# Nanobody variants against EthD

The target is the EthD protein from Micrococcales.

Target sequence: MDHASTGLLIVTTTPAPGVSEPDFHRWYDEVHVPELRQRVPGIESVERYRGSDAEHPTRFVAVYRISRPANDVLADMRTPGVPGAAAFVDVAAHPPVIAGFDAIG

Starting nanobody, numbered sequentially along its chain: QVQLVETGGGLVQAGGSLRLSCVASGGTSDLFVMGWFRQAPGKERDFVAGIEWRDGITYYQDSVKGRFTISRDNAKNTVYLQMNSLKPEDTAVYYCKAVLDLGFLGLGFESVWGRGTLVTVSS

Computed backbone of the complex, before any changes:
């Protein structure tokens, strides 16, 4: 078993109307990811990708490698009523989607 | 779990008006955004309008700005879409959507859909 990763979180987002891509990526990389890693144990790394679908040209994916069961990581992330992300992500037309996956082997 | 029921669809002449309503019931404490999407035959479901449940901030697709108005009544868990100056291209099944905030540091949203209501605009 790879001790660096036992699963994934996959998070899809679209920047909020009026938020530039540079501002979105700066917020994501310099604010959001550090806050997540500081609060939630077991986030080993993150890689970010641009969606290739021409009909959704500003869809982005963050792939987090995690070292704990995905549902335990998701439970630690739960913070009802936290407002900050709405300033940077589209919550109406293309709200974020988050999914957890555990390694098969 | 949240359930959504749309009403107000029907047949209307071009230039006319309709008002759609959508009532949310069930576990509505997590409601964050409610809105409307539409799907014309043979096309993908497209965003029309949305409203943030607490702050009332509204969002509109460009093609409906100035003609459609979204509003809500938090006490009745109801969102409305006032559609004025209707055009034949507005013909579609209109779906109510609720976005629930499940936490996850502001990234844990879940969408719930209504069954839809048909709007037909005759030329």
């Amino acid at each position: 078993m790879d001790h660096a990763s036992t699963g994934l979180l996959i998070v899809t987002t679209t920047p909020a109307p009026g938020v530039s891509e540079p501002d979105f990526h700066r917020w994501y990389d310099e604010v959001h990811v550090p806050e997540l890693r500081q609060r939630v144990p077991g986030i080993e790394s993150v890689e970010r990708y641009r969606g290739s679908d021409a009909e959704h040209p500003t869809r982005f994916v963050a792939v987090y490698r995690i070292s704990r069961p995905a549902n335990d990581v998701l439970a630690d992330m739960r913070t009802p009523g936290v407002p900050g992300a709405a300033a940077f992500v589209d919550v109406a037309a293309h709200p974020p989607v988050i999914a957890g996956f555990d390694a098969i082997g | 779990q949240v359930q959504l029921v749309e009403t107000g669809g029907g047949l209307v002449q071009a230039g006319g008006s309709l008002r759609l309503s959508c009532v949310a019931s069930g576990g509505t404490s997590d409601l964050f955004v409610m809105g409307w999407f539409r799907q014309a035959p043979g096309k993908e479901r497209d965003f029309v309008a949305g409203i943030e449940w607490r702050d009332g901030i509204t969002y509109y697709q460009d093609s409906v700005k100035g003609r459609f108005t979204i509003s809500r009544d938090n006490a009745k868990n109801t969102v409305y879409l006032q559609m004025n100056s209707l055009k034949p291209e507005d013909t579609a099944v209109y779906y109510c959507k609720a976005v629930l905030d499940l936490g996850f540091l502001g990234l844990g949203f879940e969408s719930v859909w209504g069954r839809g209501t048909l709007v037909t605009v005759s030329s």

All structures and effects on binding are computed from a model's assessment of the interface, and none is measured.

## L105N and G108D

With L105N and G108D in CDR3, the target is predicted to be engaged about as well as by the starting design. Binder L105 lies against target L36 and R39 and forms a backbone hydrogen bond with M77, whereas N105 hydrogen-bonds to target E35 and touches V82. Binder D108 adds a salt bridge to target R78, and binder F104 leaves target L74 and M77 for A86. Gains and losses may cancel, and the starting design remains the parent, the best design so far.

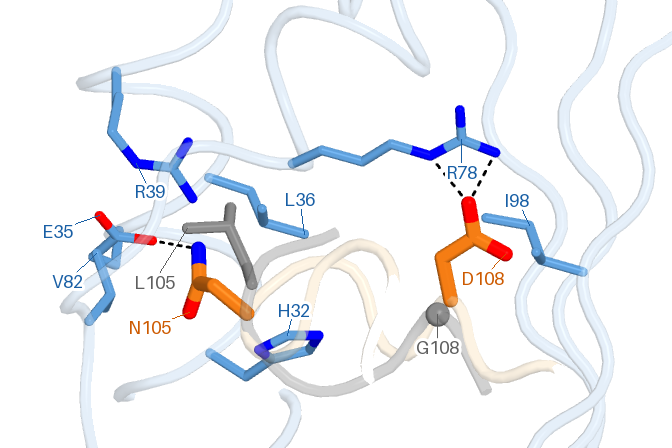
L105N and G108D near target E35, L36, R39 and R78, with old side chains gray, new ones orange and target residues blue. Each close-up shows one of several predicted models, with close polar atoms joined by dashes; the description keeps to bonds found in a majority of the models.

## Y59L

If Y59L is made in CDR2, the nanobody is expected to bind far worse than the parent. The tyrosine rests on target A92, and the leucine variant cannot be placed reliably. A flat ring may suit this loop better than a shorter, branched chain.

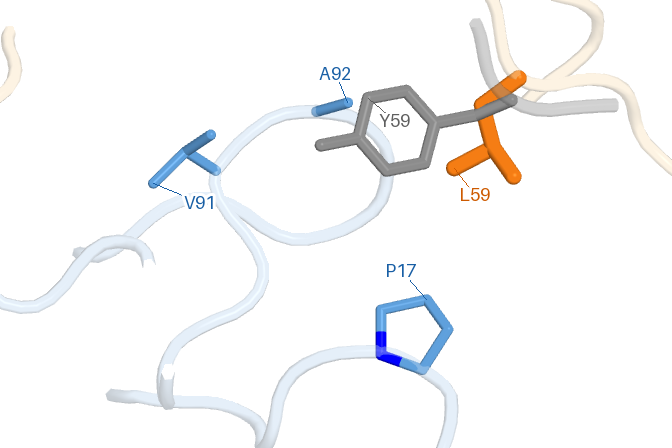
Y59L beside target P17, V91 and A92.

## V33Y and L105Y

Once V33Y in CDR1 and L105Y in CDR3 are introduced, the modelled interaction weakens sharply. In the parent, V33 meets target V91 and A92, while L105 meets target L36 and R39. Either tyrosine could be too bulky, but the variant's placement is uncertain and the two effects cannot be separated.

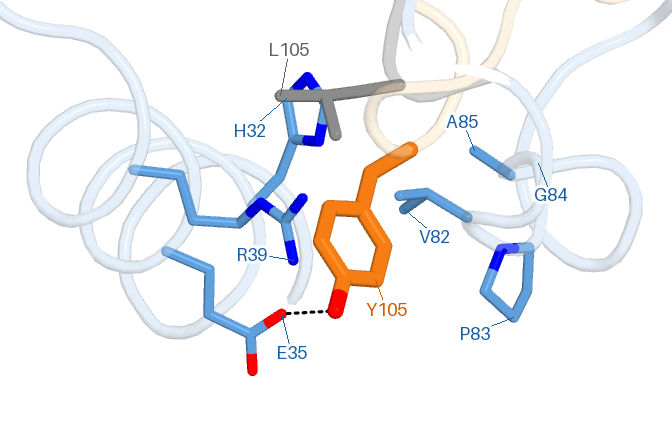
L105Y with target H32, E35, R39 and V82 to A85.

## L107F

Against the target, the L107F form is predicted to perform worse than the parent. This CDR3 leucine sits among target H32, V89 and P96. Phenylalanine keeps those partners and also reaches target T13 and Y28, so the added contacts do not explain the decline. The rigid ring may fit the site less comfortably.

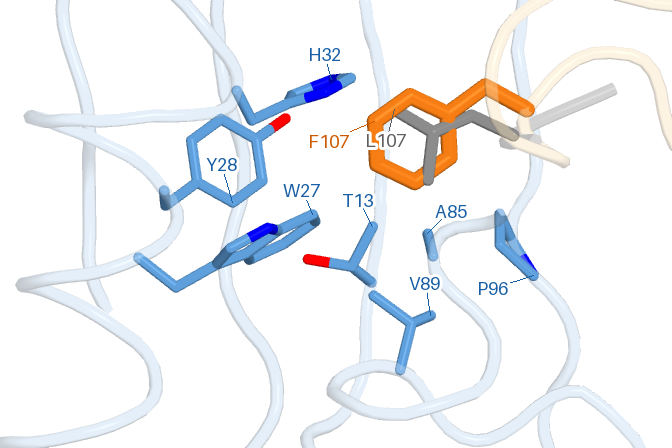
L107F among target T13, Y28, H32, V89 and P96.

## G103A

With G103A in CDR3, predicted engagement is far poorer than the parent's. The glycine only grazes target T79 and P80, and the alanine variant has no dependable bound structure. So large a cost for a methyl group suggests that the loop needs glycine's backbone freedom or small size.

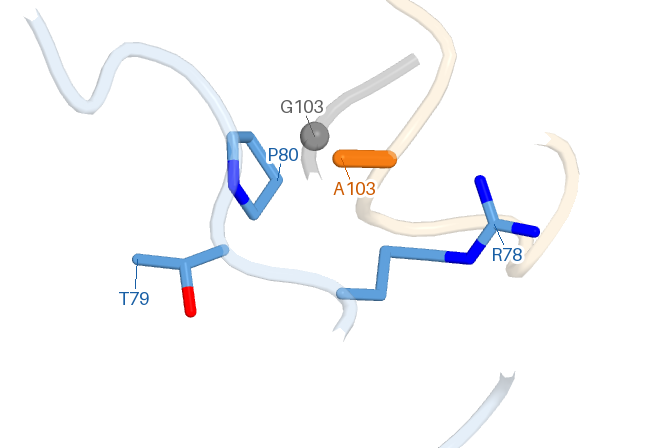
G103A laid onto the parent's pose, near target R78, T79 and P80.

## D101T and F109W

If D101T and F109W are made in CDR3, binding is expected to be worse than the parent's. Binder D101 has marginal contact with target G81 and V82, while binder F109 lies against target V91 and P96. The larger tryptophan or the lost charge could be responsible, but the variant's geometry is too uncertain to tell.

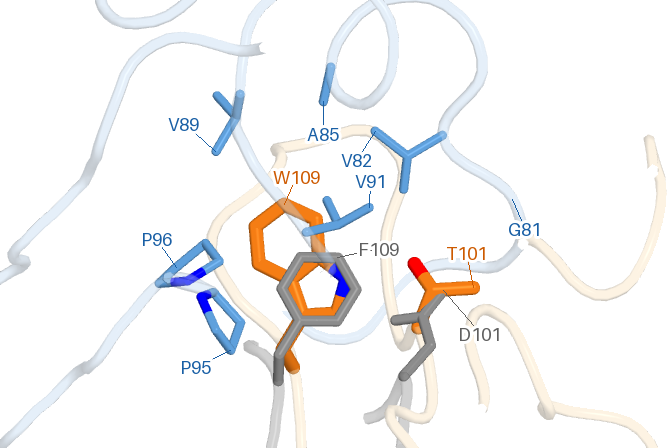
D101T and F109W with target G81, V82, V91 and P96.

## Y59D and L102W

Once Y59D in CDR2 and L102W in CDR3 are introduced, the computed interaction becomes much weaker. In the parent, Y59 covers target A92 and L102 just brushes target R78, while the variant settles into no reliable arrangement. Losing the ring may hurt, as with Y59L, although the tryptophan could also contribute.

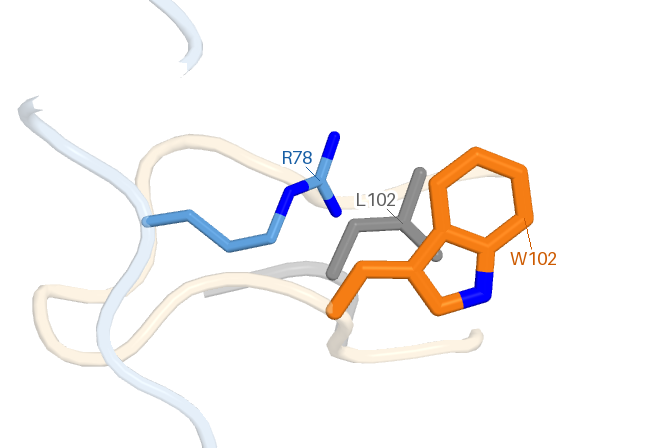
L102W laid onto the parent's pose, beside target R78.

## G108I

Against the target, the G108I form is predicted to outperform the parent. This CDR3 glycine scarcely reaches target I98, whereas isoleucine nestles against both M77 and I98. Covering these nonpolar side chains plausibly accounts for the gain, even though binder F104 gives up target L74 and M77, including a backbone hydrogen bond, and moves to A85. This variant becomes the parent.

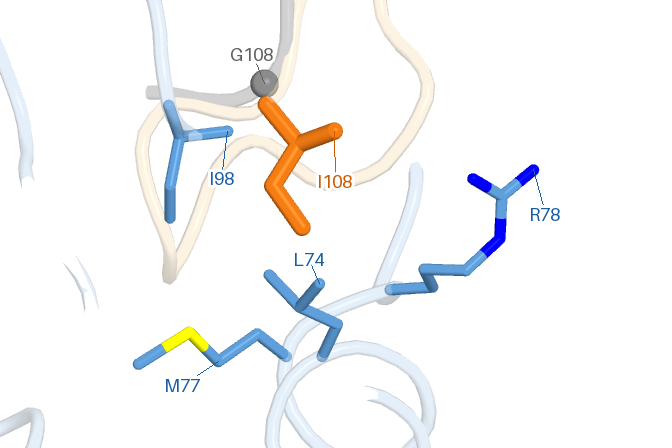
G108I with target L74, M77, R78 and I98.

## G103E

With G103E in place, the target is predicted to be engaged far less well than by the new parent. Glutamate presses against target M77 and R78, which the glycine only skims, but binder L105 loses contact with target L36. As with alanine, a side chain here may distort CDR3.

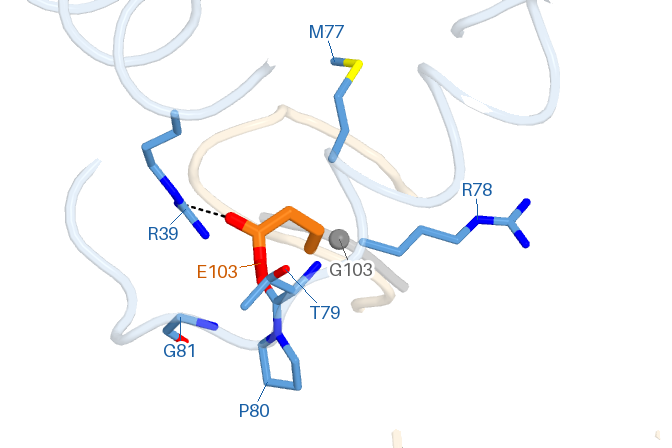
G103E near target R39 and M77 to G81.

## F32Y and V99L

If F32Y in CDR1 and V99L in CDR3 are made, the nanobody is expected to bind better than the parent. Either ring at binder position 32 rests on target V91. The longer L99 keeps the valine's contact with target P95 and also reaches V91, possibly tightening the nonpolar packing.

Elsewhere, binder Y59, L107 and I108 gain target P17, V89 and R78, respectively. Binder V33 loses target A92, and binder E44 no longer lies near the like-charged target E55. Neither change can be credited alone, and both pass into the new parent.

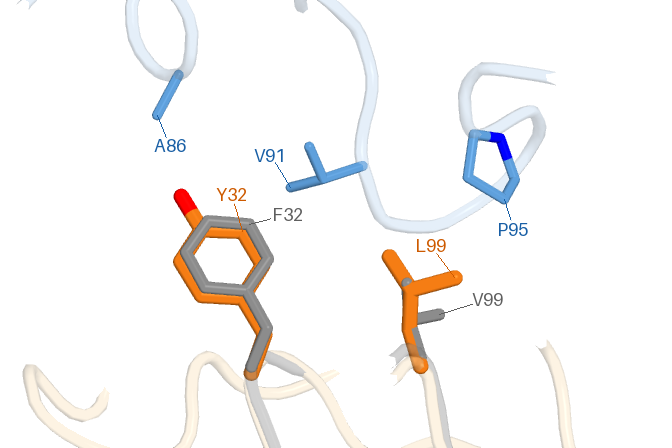
F32Y and V99L with target A86, V91 and P95.

## G103Y

Once G103Y is introduced, the modelled interaction weakens greatly. Tyrosine leans on target R78 where glycine makes only glancing contact, and binder I108 loses its own contact with that arginine. Small, acidic and aromatic replacements all fare badly, which points to a need for glycine itself.

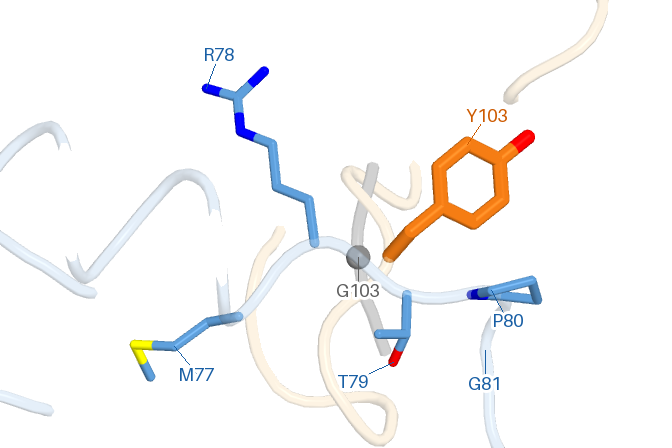
G103Y beside target M77 to G81.

## Y32F and D101E

Against the target, the form with Y32F and D101E is predicted to perform better than the parent. The restored CDR1 phenylalanine touches target V91 as the tyrosine does, and neither acid at CDR3 position 101 holds a persistent target contact. The contacts do not explain the gain or assign it to either change. This variant becomes the parent.

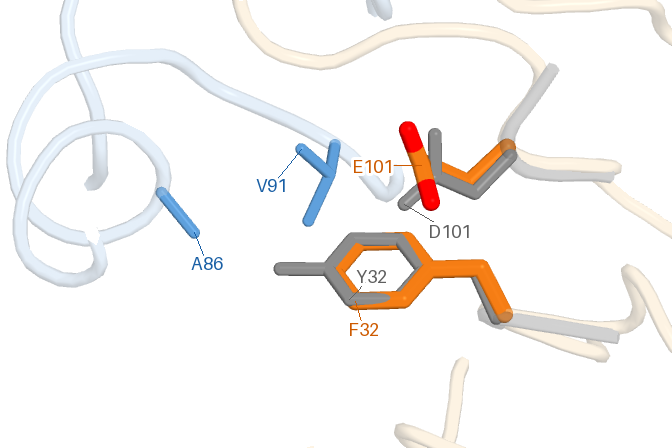
Y32F and D101E with target A86 and V91.

## L107Y

With L107Y in place, predicted engagement falls far below the parent's. Tyrosine retains the leucine's contacts with target H32, V89 and P96, adds W27 and A85, and hydrogen-bonds to H32. Binder V33 regains target A92, but the backbone hydrogen bond between binder G106 and target M77 disappears. Accommodating a ring may push the neighbouring backbone out of position.

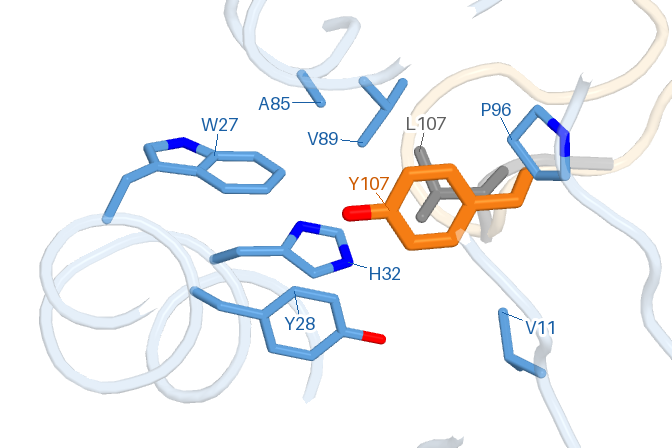
L107Y among target W27, H32, A85, V89 and P96.

## L102P and F104Y

If L102P and F104Y are made in CDR3, binding is expected to be far worse than the parent's. Binder F104 contacts target G81 and A86 and shares a backbone hydrogen bond with T79, whereas Y104 lies along target R78 to P80 without that bond. The faint contact of binder position 102 moves from target R78 to P80.

Binder V33 and L99 lose target V91 and P95, respectively, although binder L105, L107 and F109 gain contacts. Proline's constrained backbone or the added hydroxyl may rearrange the loop.

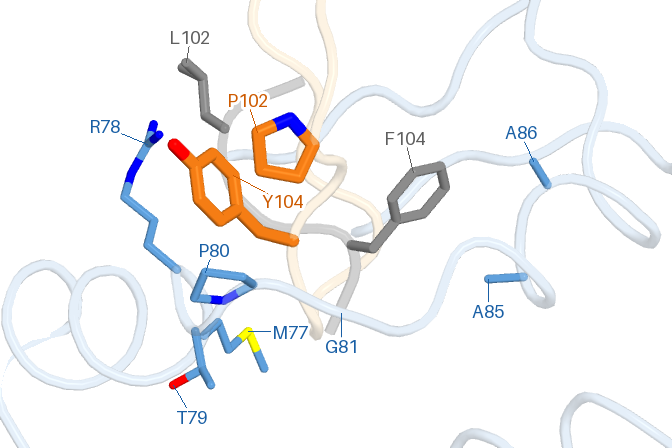
L102P and F104Y with target M77 to G81 and A86.

## G106S

Once G106S is introduced in CDR3, the computed interaction weakens severely. The glycine's backbone hydrogen-bonds to that of target M77. Serine touches M77 and hydrogen-bonds to its backbone and to target R39. Binder L107 gains target W27, and binder L105 gains a backbone hydrogen bond to target H32 but loses its packing against E35, L36 and R39. The new polar bonds apparently do not repay that loss along the target helix.

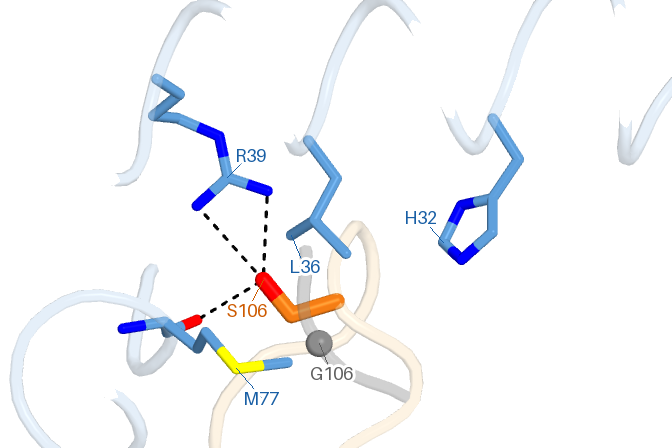
G106S with target H32, L36, R39 and M77.

## L107I

Against the target, the L107I form is predicted to perform far worse than the parent. Isoleucine keeps target H32 but loses V89 and P96. Binder G106 loses its hydrogen bond to target M77 and binder L105 loses target T79, while binder F104 picks up both residues. Because the two side chains are isomers, the likely cause is shape, with isoleucine branching closer to the backbone.

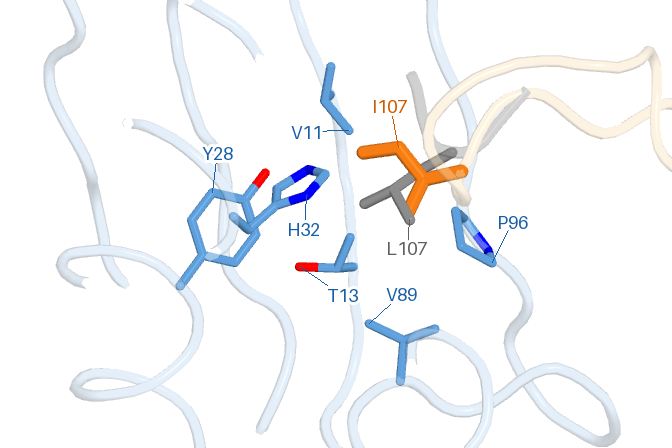
L107I among target Y28, H32, V89 and P96.

## Final design

The best design is the variant produced by Y32F and D101E. It differs from the start by V99L, D101E and G108I, and is predicted to bind far better, with a confidently modelled interface.

Final sequence: QVQLVETGGGLVQAGGSLRLSCVASGGTSDLFVMGWFRQAPGKERDFVAGIEWRDGITYYQDSVKGRFTISRDNAKNTVYLQMNSLKPEDTAVYYCKALLELGFLGLIFESVWGRGTLVTVSS

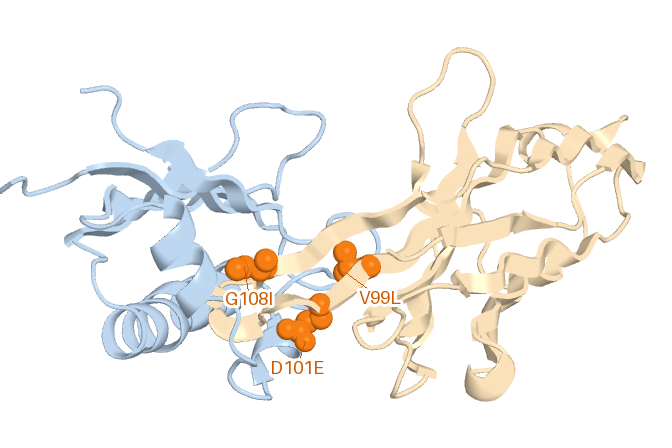
The final complex, with the target pale blue, the binder pale orange and the changed side chains L99, E101 and I108 as orange spheres.

## What the predictions favor

The predictions favor a largely nonpolar interface led by CDR3. Binder L105 lies along the target helix at E35, L36 and R39, and binder L107 fits among target H32, V89 and P96, where leucine outperforms every replacement tried. Isoleucine at binder position 108 covers target L74, M77, R78 and I98 and is the only improvement isolated to a single change. The backbone of binder residues 104 to 106 hydrogen-bonds to target T79 and M77.

The target loop from V91 to P96 takes aromatic and aliphatic side chains, supplied by binder F32, V33, Y59, L99 and F109 and by framework F37 and F47. Binder E101 is retained without an evident contact role.

The predictions also favor keeping binder G103, G106 and Y59, and avoiding rings or isoleucine at position 107. V33Y, L105Y, D101T, F109W, L102W, L102P and F104Y occur only in unfavorable pairs, so their individual costs are unknown. Extra contacts or hydrogen bonds do not by themselves improve predicted binding, particularly when existing CDR3 contacts are displaced.